Interviewer: The target is a DUF1317 family protein from Budviciaceae: MKSSHDKITVGLVTLPYSQISAGWITPDRRIIKNPIAAQNHAEKLNIQQSNKWEQYEKDFLMLVAGEMSIGKIAEKLERTPADIRNMGKRIGAKFR

The starting minibinder is: GPPFTVKAEVKRSPRGRDVIRLTADNGEVAFVFFRRRKGEDAPELIDIAPASPELLAYAKANEPAFIKALEAQ

Folding the sequences together gives this model.
């Protein structure tokens, strides 16, 4: 097995490797030196980033909630129906 | 020209879906959804929602320009 100190990439997240710091750099500029911990952190960040709601998604949801089923909204935004329902409650959407 | 002015804005899903938001000067809004399949070079229009007749016609007429804009990203 090759020992790799290259960047870690998980979905939407890349943690670059710093030779100087001997570790992976997080977006908030911390260093993680343990490769298993760095991988786990990248996976956590990817889940957070994948779940982050962009404003256009909220705008779409509010615009269509009264006429499009939660399932179809979920399909178009590539989210779960539960995520759609929860965000709808937070922003005051009225589902059909 | 068209009966109203439309502003088009490129938006991007965190999960990689390209989206164009259309805003007409009368306040109507529509979203144009694209998909880029693995191994495919160009985005594919898969839906327009919600779709007033005017914004639907605009989106269909301007699909090539949207694809060009998405490819320039």

Designer: Every structure and binding change discussed here is a computational prediction, not an observation.

Interviewer: The first candidate changes the binder's proline 14 to leucine, arginine 17 to valine and valine 29 to leucine. What happens?

Designer: It is predicted to impair binding greatly, and yields no reliable complex. Arg17 forms a salt bridge with the target's Glu78 and a hydrogen bond to its Lys76 backbone. Valine's side chain can make neither, but the three effects cannot be separated.

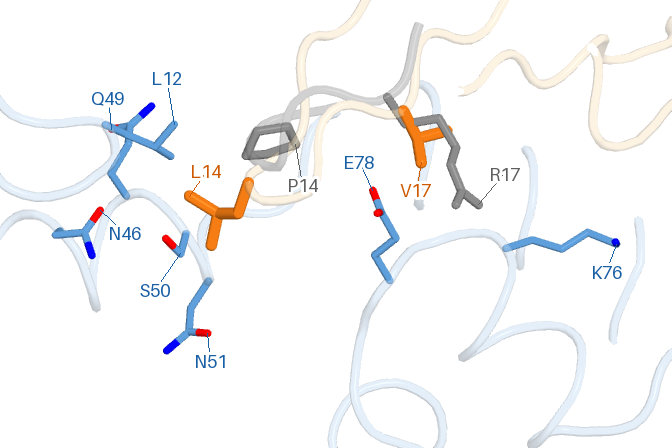
Proline 14 to leucine and arginine 17 to valine near the target's Ser50, Lys76 and Glu78, with old side chains gray, new ones orange and target residues blue. These views use one predicted model apiece and draw its polar contacts as dashes; a bond that most other predictions lack is treated as absent in the text.

Interviewer: What about phenylalanine 31 to arginine?

Designer: That gives a far poorer predicted binder, with no dependable pose. From the binder's third strand, Phe31 lies against the target's helical Tyr56, Asp59, Phe60 and Leu63. Burying a charge in this largely hydrophobic patch is probably costly.

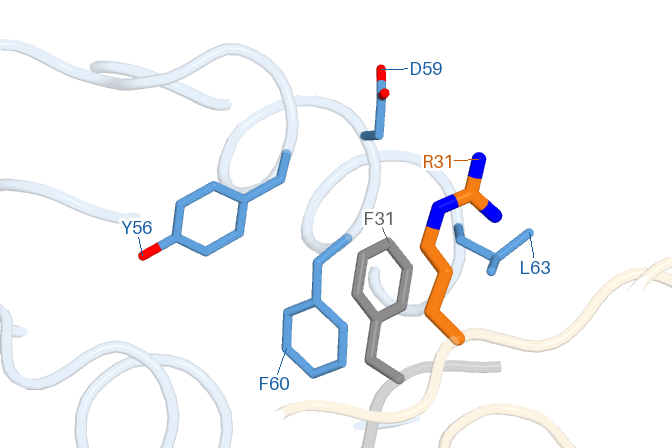
Phenylalanine 31 to arginine beside the target's Tyr56, Asp59, Phe60 and Leu63.

Interviewer: And arginine 15 to asparagine?

Designer: The change is predicted to impair binding. Arg15 reaches from a loop to hydrogen-bond with the backbone of the target's Ser50 and Glu78, although it sits near the like-charged Arg79. Asparagine only grazes Ser50, apparently giving up those bonds with nothing in return.

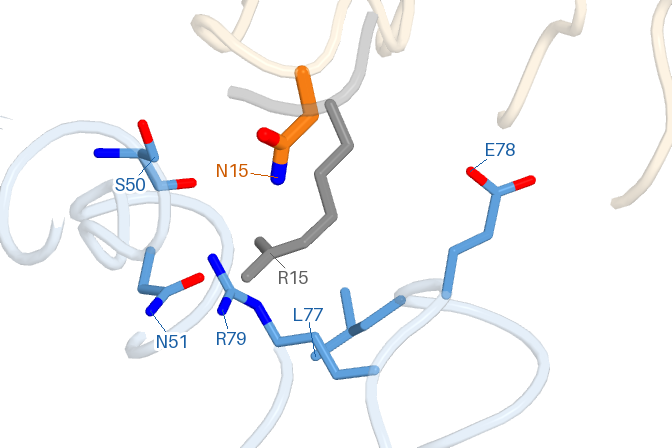
Arginine 15 to asparagine near the target's Ser50, Glu78 and Arg79.

Interviewer: How does valine 19 to tyrosine fare?

Designer: It is a much poorer predicted binder, and its placement is uncertain. Val19, on the second strand, rests against the target's Tyr56, where there may be no room for another ring.

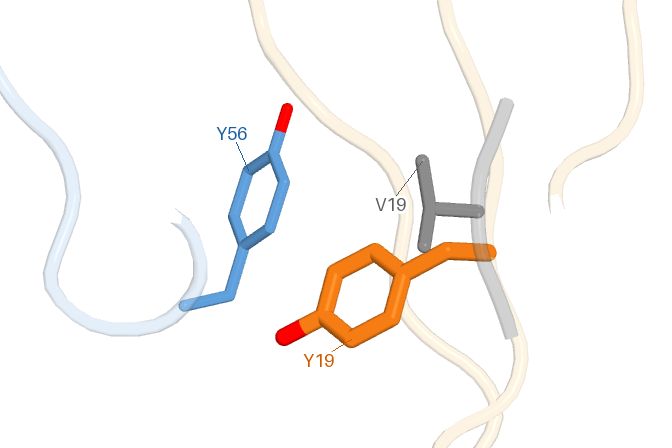
Valine 19 to tyrosine beside the target's Tyr56.

Interviewer: Suppose we combine glycine 1 to serine, phenylalanine 31 to arginine and aspartate 47 to serine?

Designer: Together they are predicted to impair binding severely, leaving no credible pose. Arg31 does that alone, so we learn little about giving up Asp47's salt bridge with the target's Lys76. Gly1 has no consistent contact.

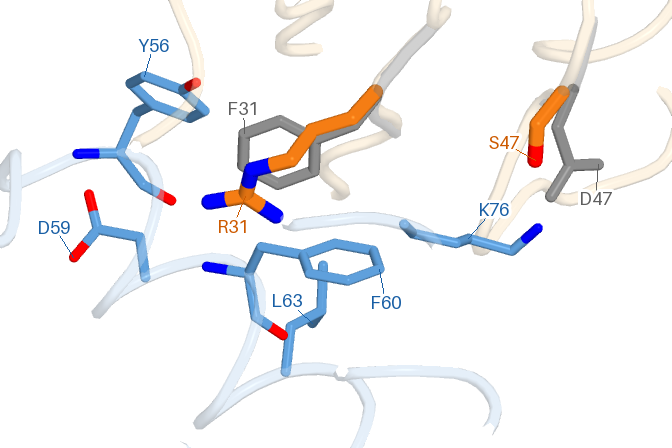
Phenylalanine 31 to arginine and aspartate 47 to serine near the target's Phe60 and Lys76.

Interviewer: What of lysine 11 to aspartate, phenylalanine 31 to glutamate and alanine 49 to glutamate?

Designer: This is a far poorer predicted binder, without a trustworthy complex. Positions 31 and 49 both face the target's Phe60, so two acids would sit by a hydrophobic ring. That is a plausible cause, though no change is isolated.

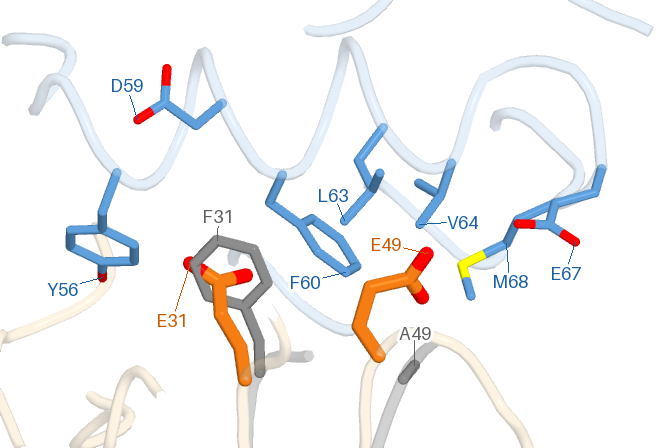
Phenylalanine 31 and alanine 49, each changed to glutamate, near the target's Phe60, Leu63 and Met68.

Interviewer: Next come arginine 12 to tyrosine, arginine 17 to histidine and proline 50 to tryptophan.

Designer: They are predicted to impair binding heavily, and the pose is unresolved. Histidine may fall short of Arg17's salt bridge partner, while tryptophan adds bulk where Pro50 meets the target's Leu63 and Val64. Either could matter.

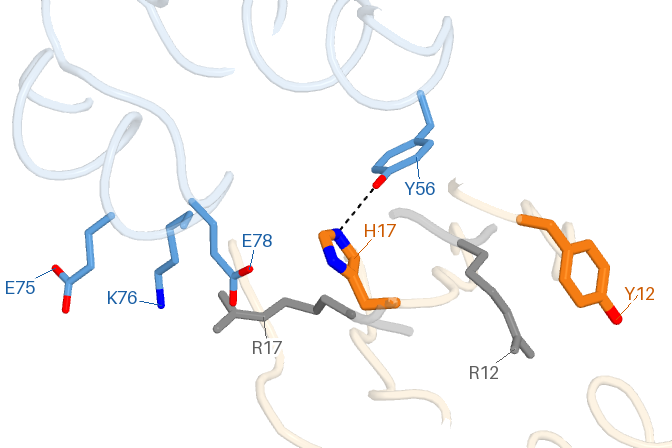
Arginine 17 to histidine and arginine 12 to tyrosine near the target's Tyr56, Lys76 and Glu78.

Interviewer: And lysine 11 to tyrosine, phenylalanine 31 to tyrosine and proline 50 to phenylalanine?

Designer: Predicted binding is essentially unchanged. Tyr11 still touches the target's Tyr56. Tyr31 keeps the target's Phe60 and Leu63 but loses Tyr56 and Asp59, while Phe50 adds Glu67 to proline's contacts. Gains and losses may cancel, and the starting design remains the running best.

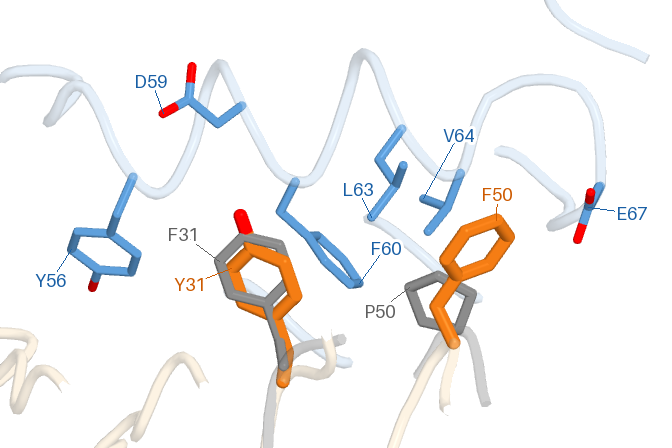
Phenylalanine 31 to tyrosine and proline 50 to phenylalanine near the target's Phe60, Leu63 and Glu67.

Interviewer: What do serine 13 to arginine, proline 14 to asparagine and proline 50 to methionine do?

Designer: They make a much poorer predicted binder that finds no convincing pose. Ser13 and Pro14 only brush the target, so their contacts explain little. Replacing two prolines might loosen the binder's loops.

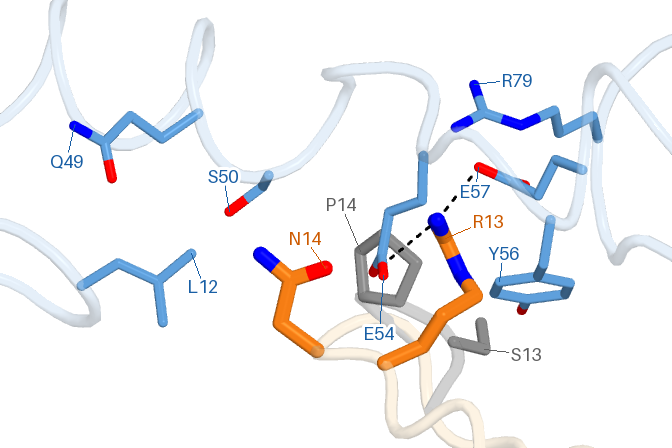
Proline 14 to asparagine and serine 13 to arginine near the target's Gln49, Glu54 and Tyr56.

Interviewer: How about proline 14 to alanine, arginine 15 to glutamine and phenylalanine 31 to leucine?

Designer: That set is predicted to impair binding sharply, with no reliable placement. Leucine is hydrophobic but lacks Phe31's flat face, and glutamine is shorter than Arg15. Their shares are unknown.

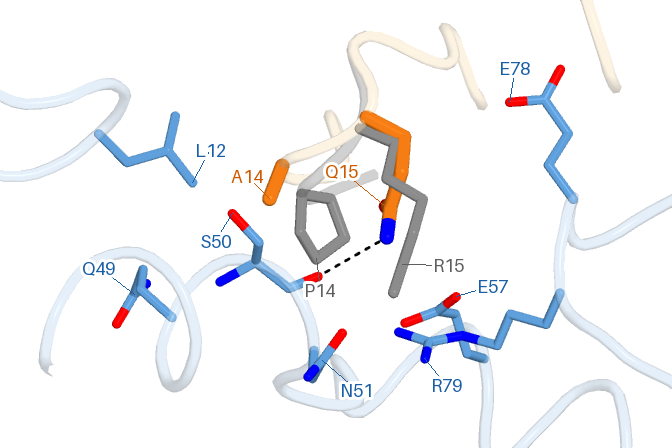
Arginine 15 to glutamine and proline 14 to alanine near the target's Ser50, Glu78 and Arg79.

Interviewer: Then arginine 12 to glutamine, arginine 15 to glutamine and arginine 17 to tyrosine?

Designer: The result is a far poorer predicted binder whose pose is in doubt. Three positive charges vanish near the target's Glu54 and Glu78, which may collectively weaken the attraction.

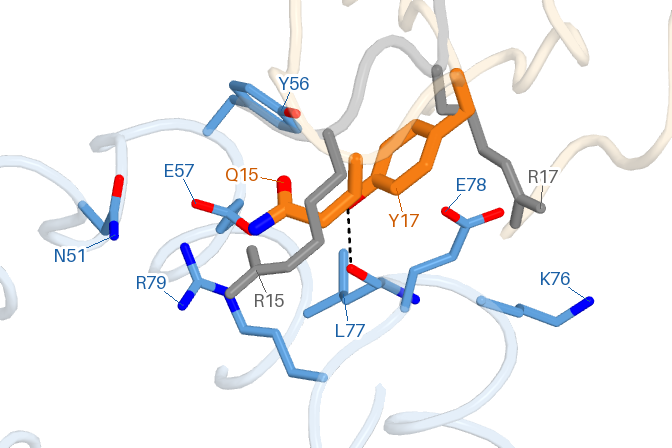
Arginine 15 to glutamine and arginine 17 to tyrosine near the target's Lys76, Glu78 and Arg79.

Interviewer: What happens with phenylalanine 33 to tyrosine?

Designer: It is predicted to impair binding greatly, and no dependable complex emerges. Phe33 sits against the target's Phe60 and Lys76. The only addition is a hydroxyl, which suggests a snug site with no room or partner for it.

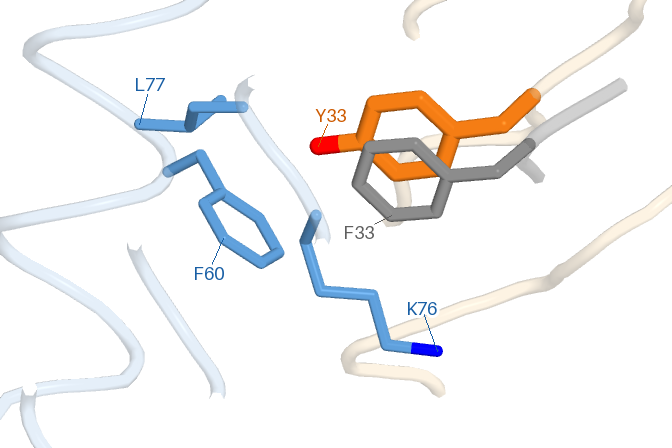
Phenylalanine 33 to tyrosine beside the target's Phe60, Lys76 and Leu77.

Interviewer: And lysine 11 to arginine?

Designer: It makes a poorer predicted binder. Both side chains lie against the target's Tyr56 from the first strand, so the contacts don't explain the difference.

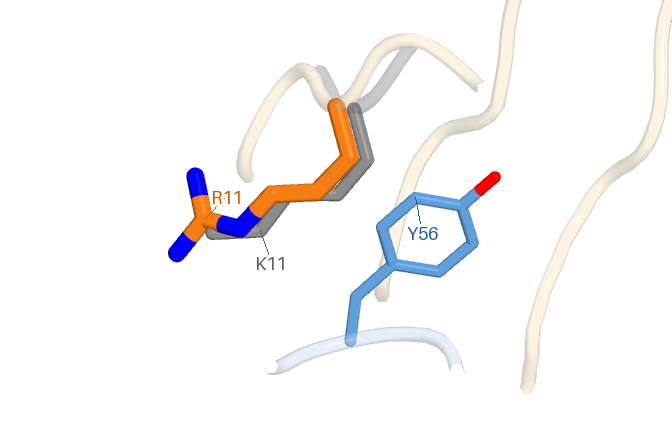
Lysine 11 to arginine beside the target's Tyr56.

Interviewer: What about phenylalanine 4 to tyrosine, arginine 15 to threonine and valine 19 to alanine?

Designer: This combination is predicted to improve binding, and becomes the running best. Tyr4 stays off the interface, Thr15 gives up arginine's hydrogen bonds, and Ala19 still touches the target's Tyr56.

The binder also shifts. Its Arg17 trades a salt bridge with the target's Glu78 for one with Glu57, and gains a backbone hydrogen bond to Tyr56. Its Ser13 settles against the target's Glu54, while its Phe33 leaves Lys76. Smaller side chains may permit this seating, offsetting the loss of Arg15, but no single change can claim the credit.

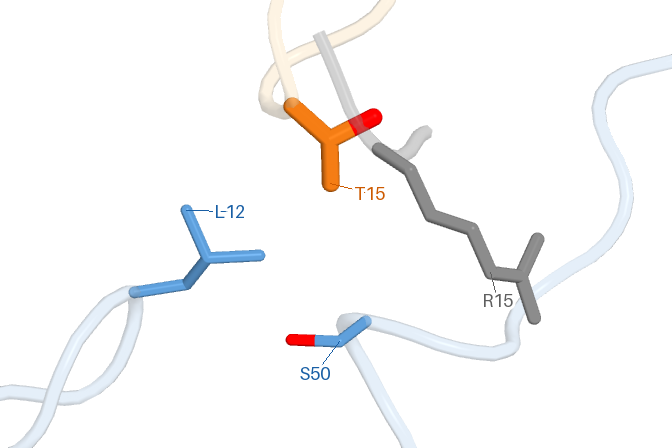
Arginine 15 to threonine near the target's Leu12 and Ser50, with the old binder laid onto the new pose.

Interviewer: From there, what do serine 13 to glutamate, alanine 19 to glycine and alanine 49 to valine give?

Designer: A much poorer predicted binder, lacking a credible pose. Glu13 could repel the target's Glu54, glycine removes the methyl touching its Tyr56, and valine may crowd its Phe60 and Lys76. Any of these might be responsible.

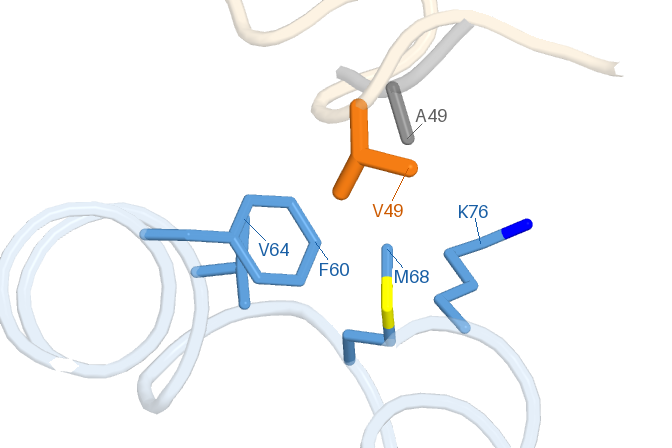
Alanine 49 to valine near the target's Phe60 and Lys76, laid onto the earlier pose.

Interviewer: And lysine 11 to glutamate?

Designer: It is a better predicted binder and takes over as the running best. Glu11 keeps the contact with the target's Tyr56, and the binder's Arg21 now nestles against the target's Asp59. Perhaps an acid helps position that neighbouring arginine, as lysine or arginine would not. The earlier aspartate here came with other changes, so it is no fair test.

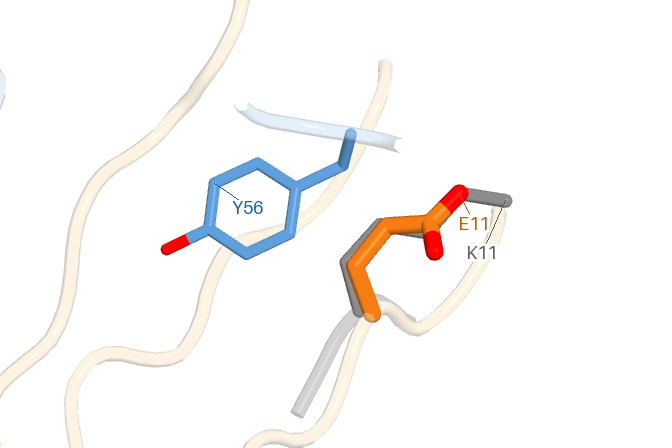
Lysine 11 to glutamate beside the target's Tyr56.

Interviewer: How does phenylalanine 31 to glutamine do?

Designer: It is predicted to impair binding severely, with no settled pose. Phe31 now covers the target's Tyr56, Phe60 and Leu63, and even an uncharged polar group seems ill suited to them.

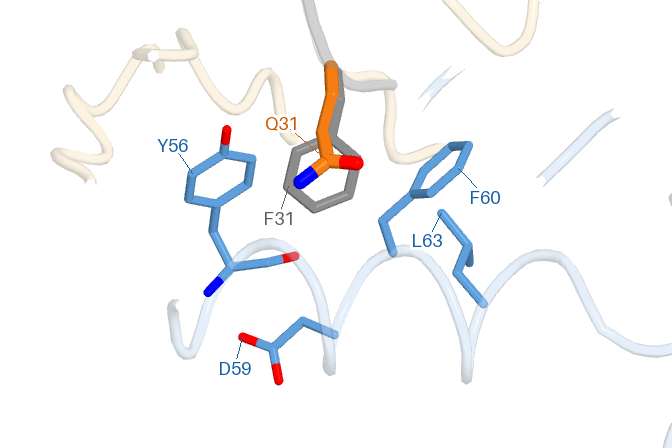
Phenylalanine 31 to glutamine near the target's Tyr56, Phe60 and Leu63, laid onto the earlier pose.

Interviewer: And phenylalanine 31 to methionine?

Designer: That too is a far poorer predicted binder with no reliable complex. Hydrophobicity alone appears insufficient. Only tyrosine, in a combination, has been tolerated here, which points to a need for an aromatic ring.

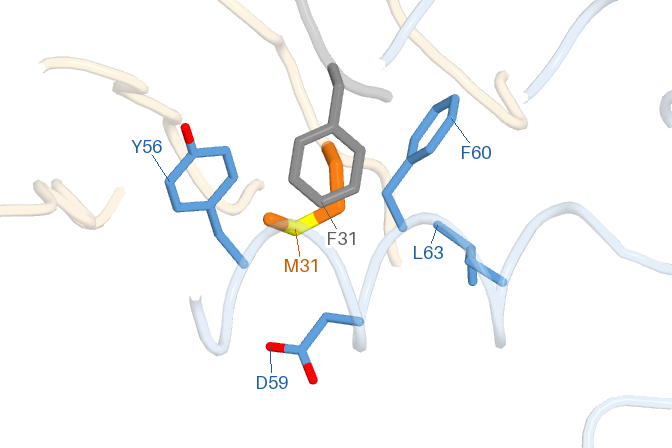
Phenylalanine 31 to methionine near the target's Tyr56, Phe60 and Leu63.

Interviewer: What about proline 14 to aspartate?

Designer: Predicted binding stays about level, so the change is not kept. Pro14 skims the target's Leu12 and Glu54, whereas aspartate hydrogen-bonds to its Gln49. A bond at this exposed edge may merely replace one with water.

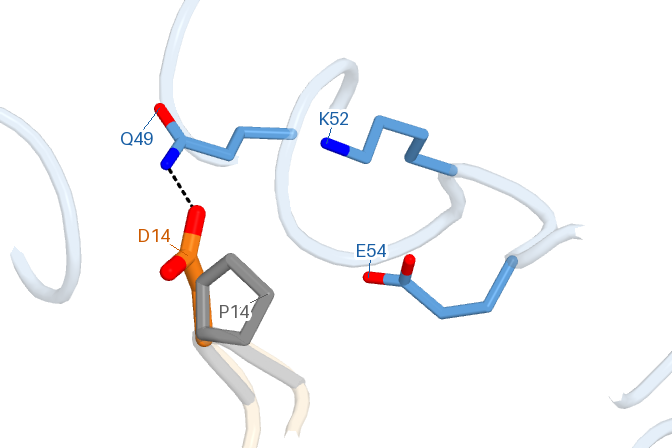
Proline 14 to aspartate near the target's Gln49, Lys52 and Glu54.

Interviewer: Which design comes out best overall?

Designer: The one carrying phenylalanine 4 to tyrosine, lysine 11 to glutamate, arginine 15 to threonine and valine 19 to alanine. It is a better predicted binder than the start, with a confidently modelled interface: GPPYTVKAEVERSPTGRDAIRLTADNGEVAFVFFRRRKGEDAPELIDIAPASPELLAYAKANEPAFIKALEAQ

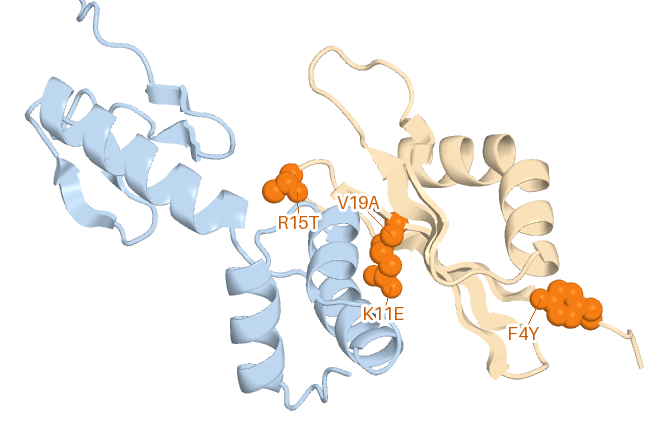
The final complex, with the target pale blue, the binder pale orange and the changed side chains as orange spheres.

Interviewer: So what does this target want from a binder?

Designer: The predictions favor covering the target's Tyr56, Phe60 and Leu63 with phenylalanines at binder positions 31 and 33, flanked by Ala19, Val29, Ala49 and Pro50. Around that core, the best design pairs its Arg17, Arg21, Arg35 and Asp47 with the target's Glu57, Asp59, Glu78 and Lys76 respectively, though none of these pairs is tested alone.

At binder position 11, glutamate is favored over a positive charge. Threonine suits position 15 in the shifted pose, alongside alanine at 19. The predictions argue against a non-aromatic side chain at 31, an added hydroxyl at 33 and a bulky ring at 19.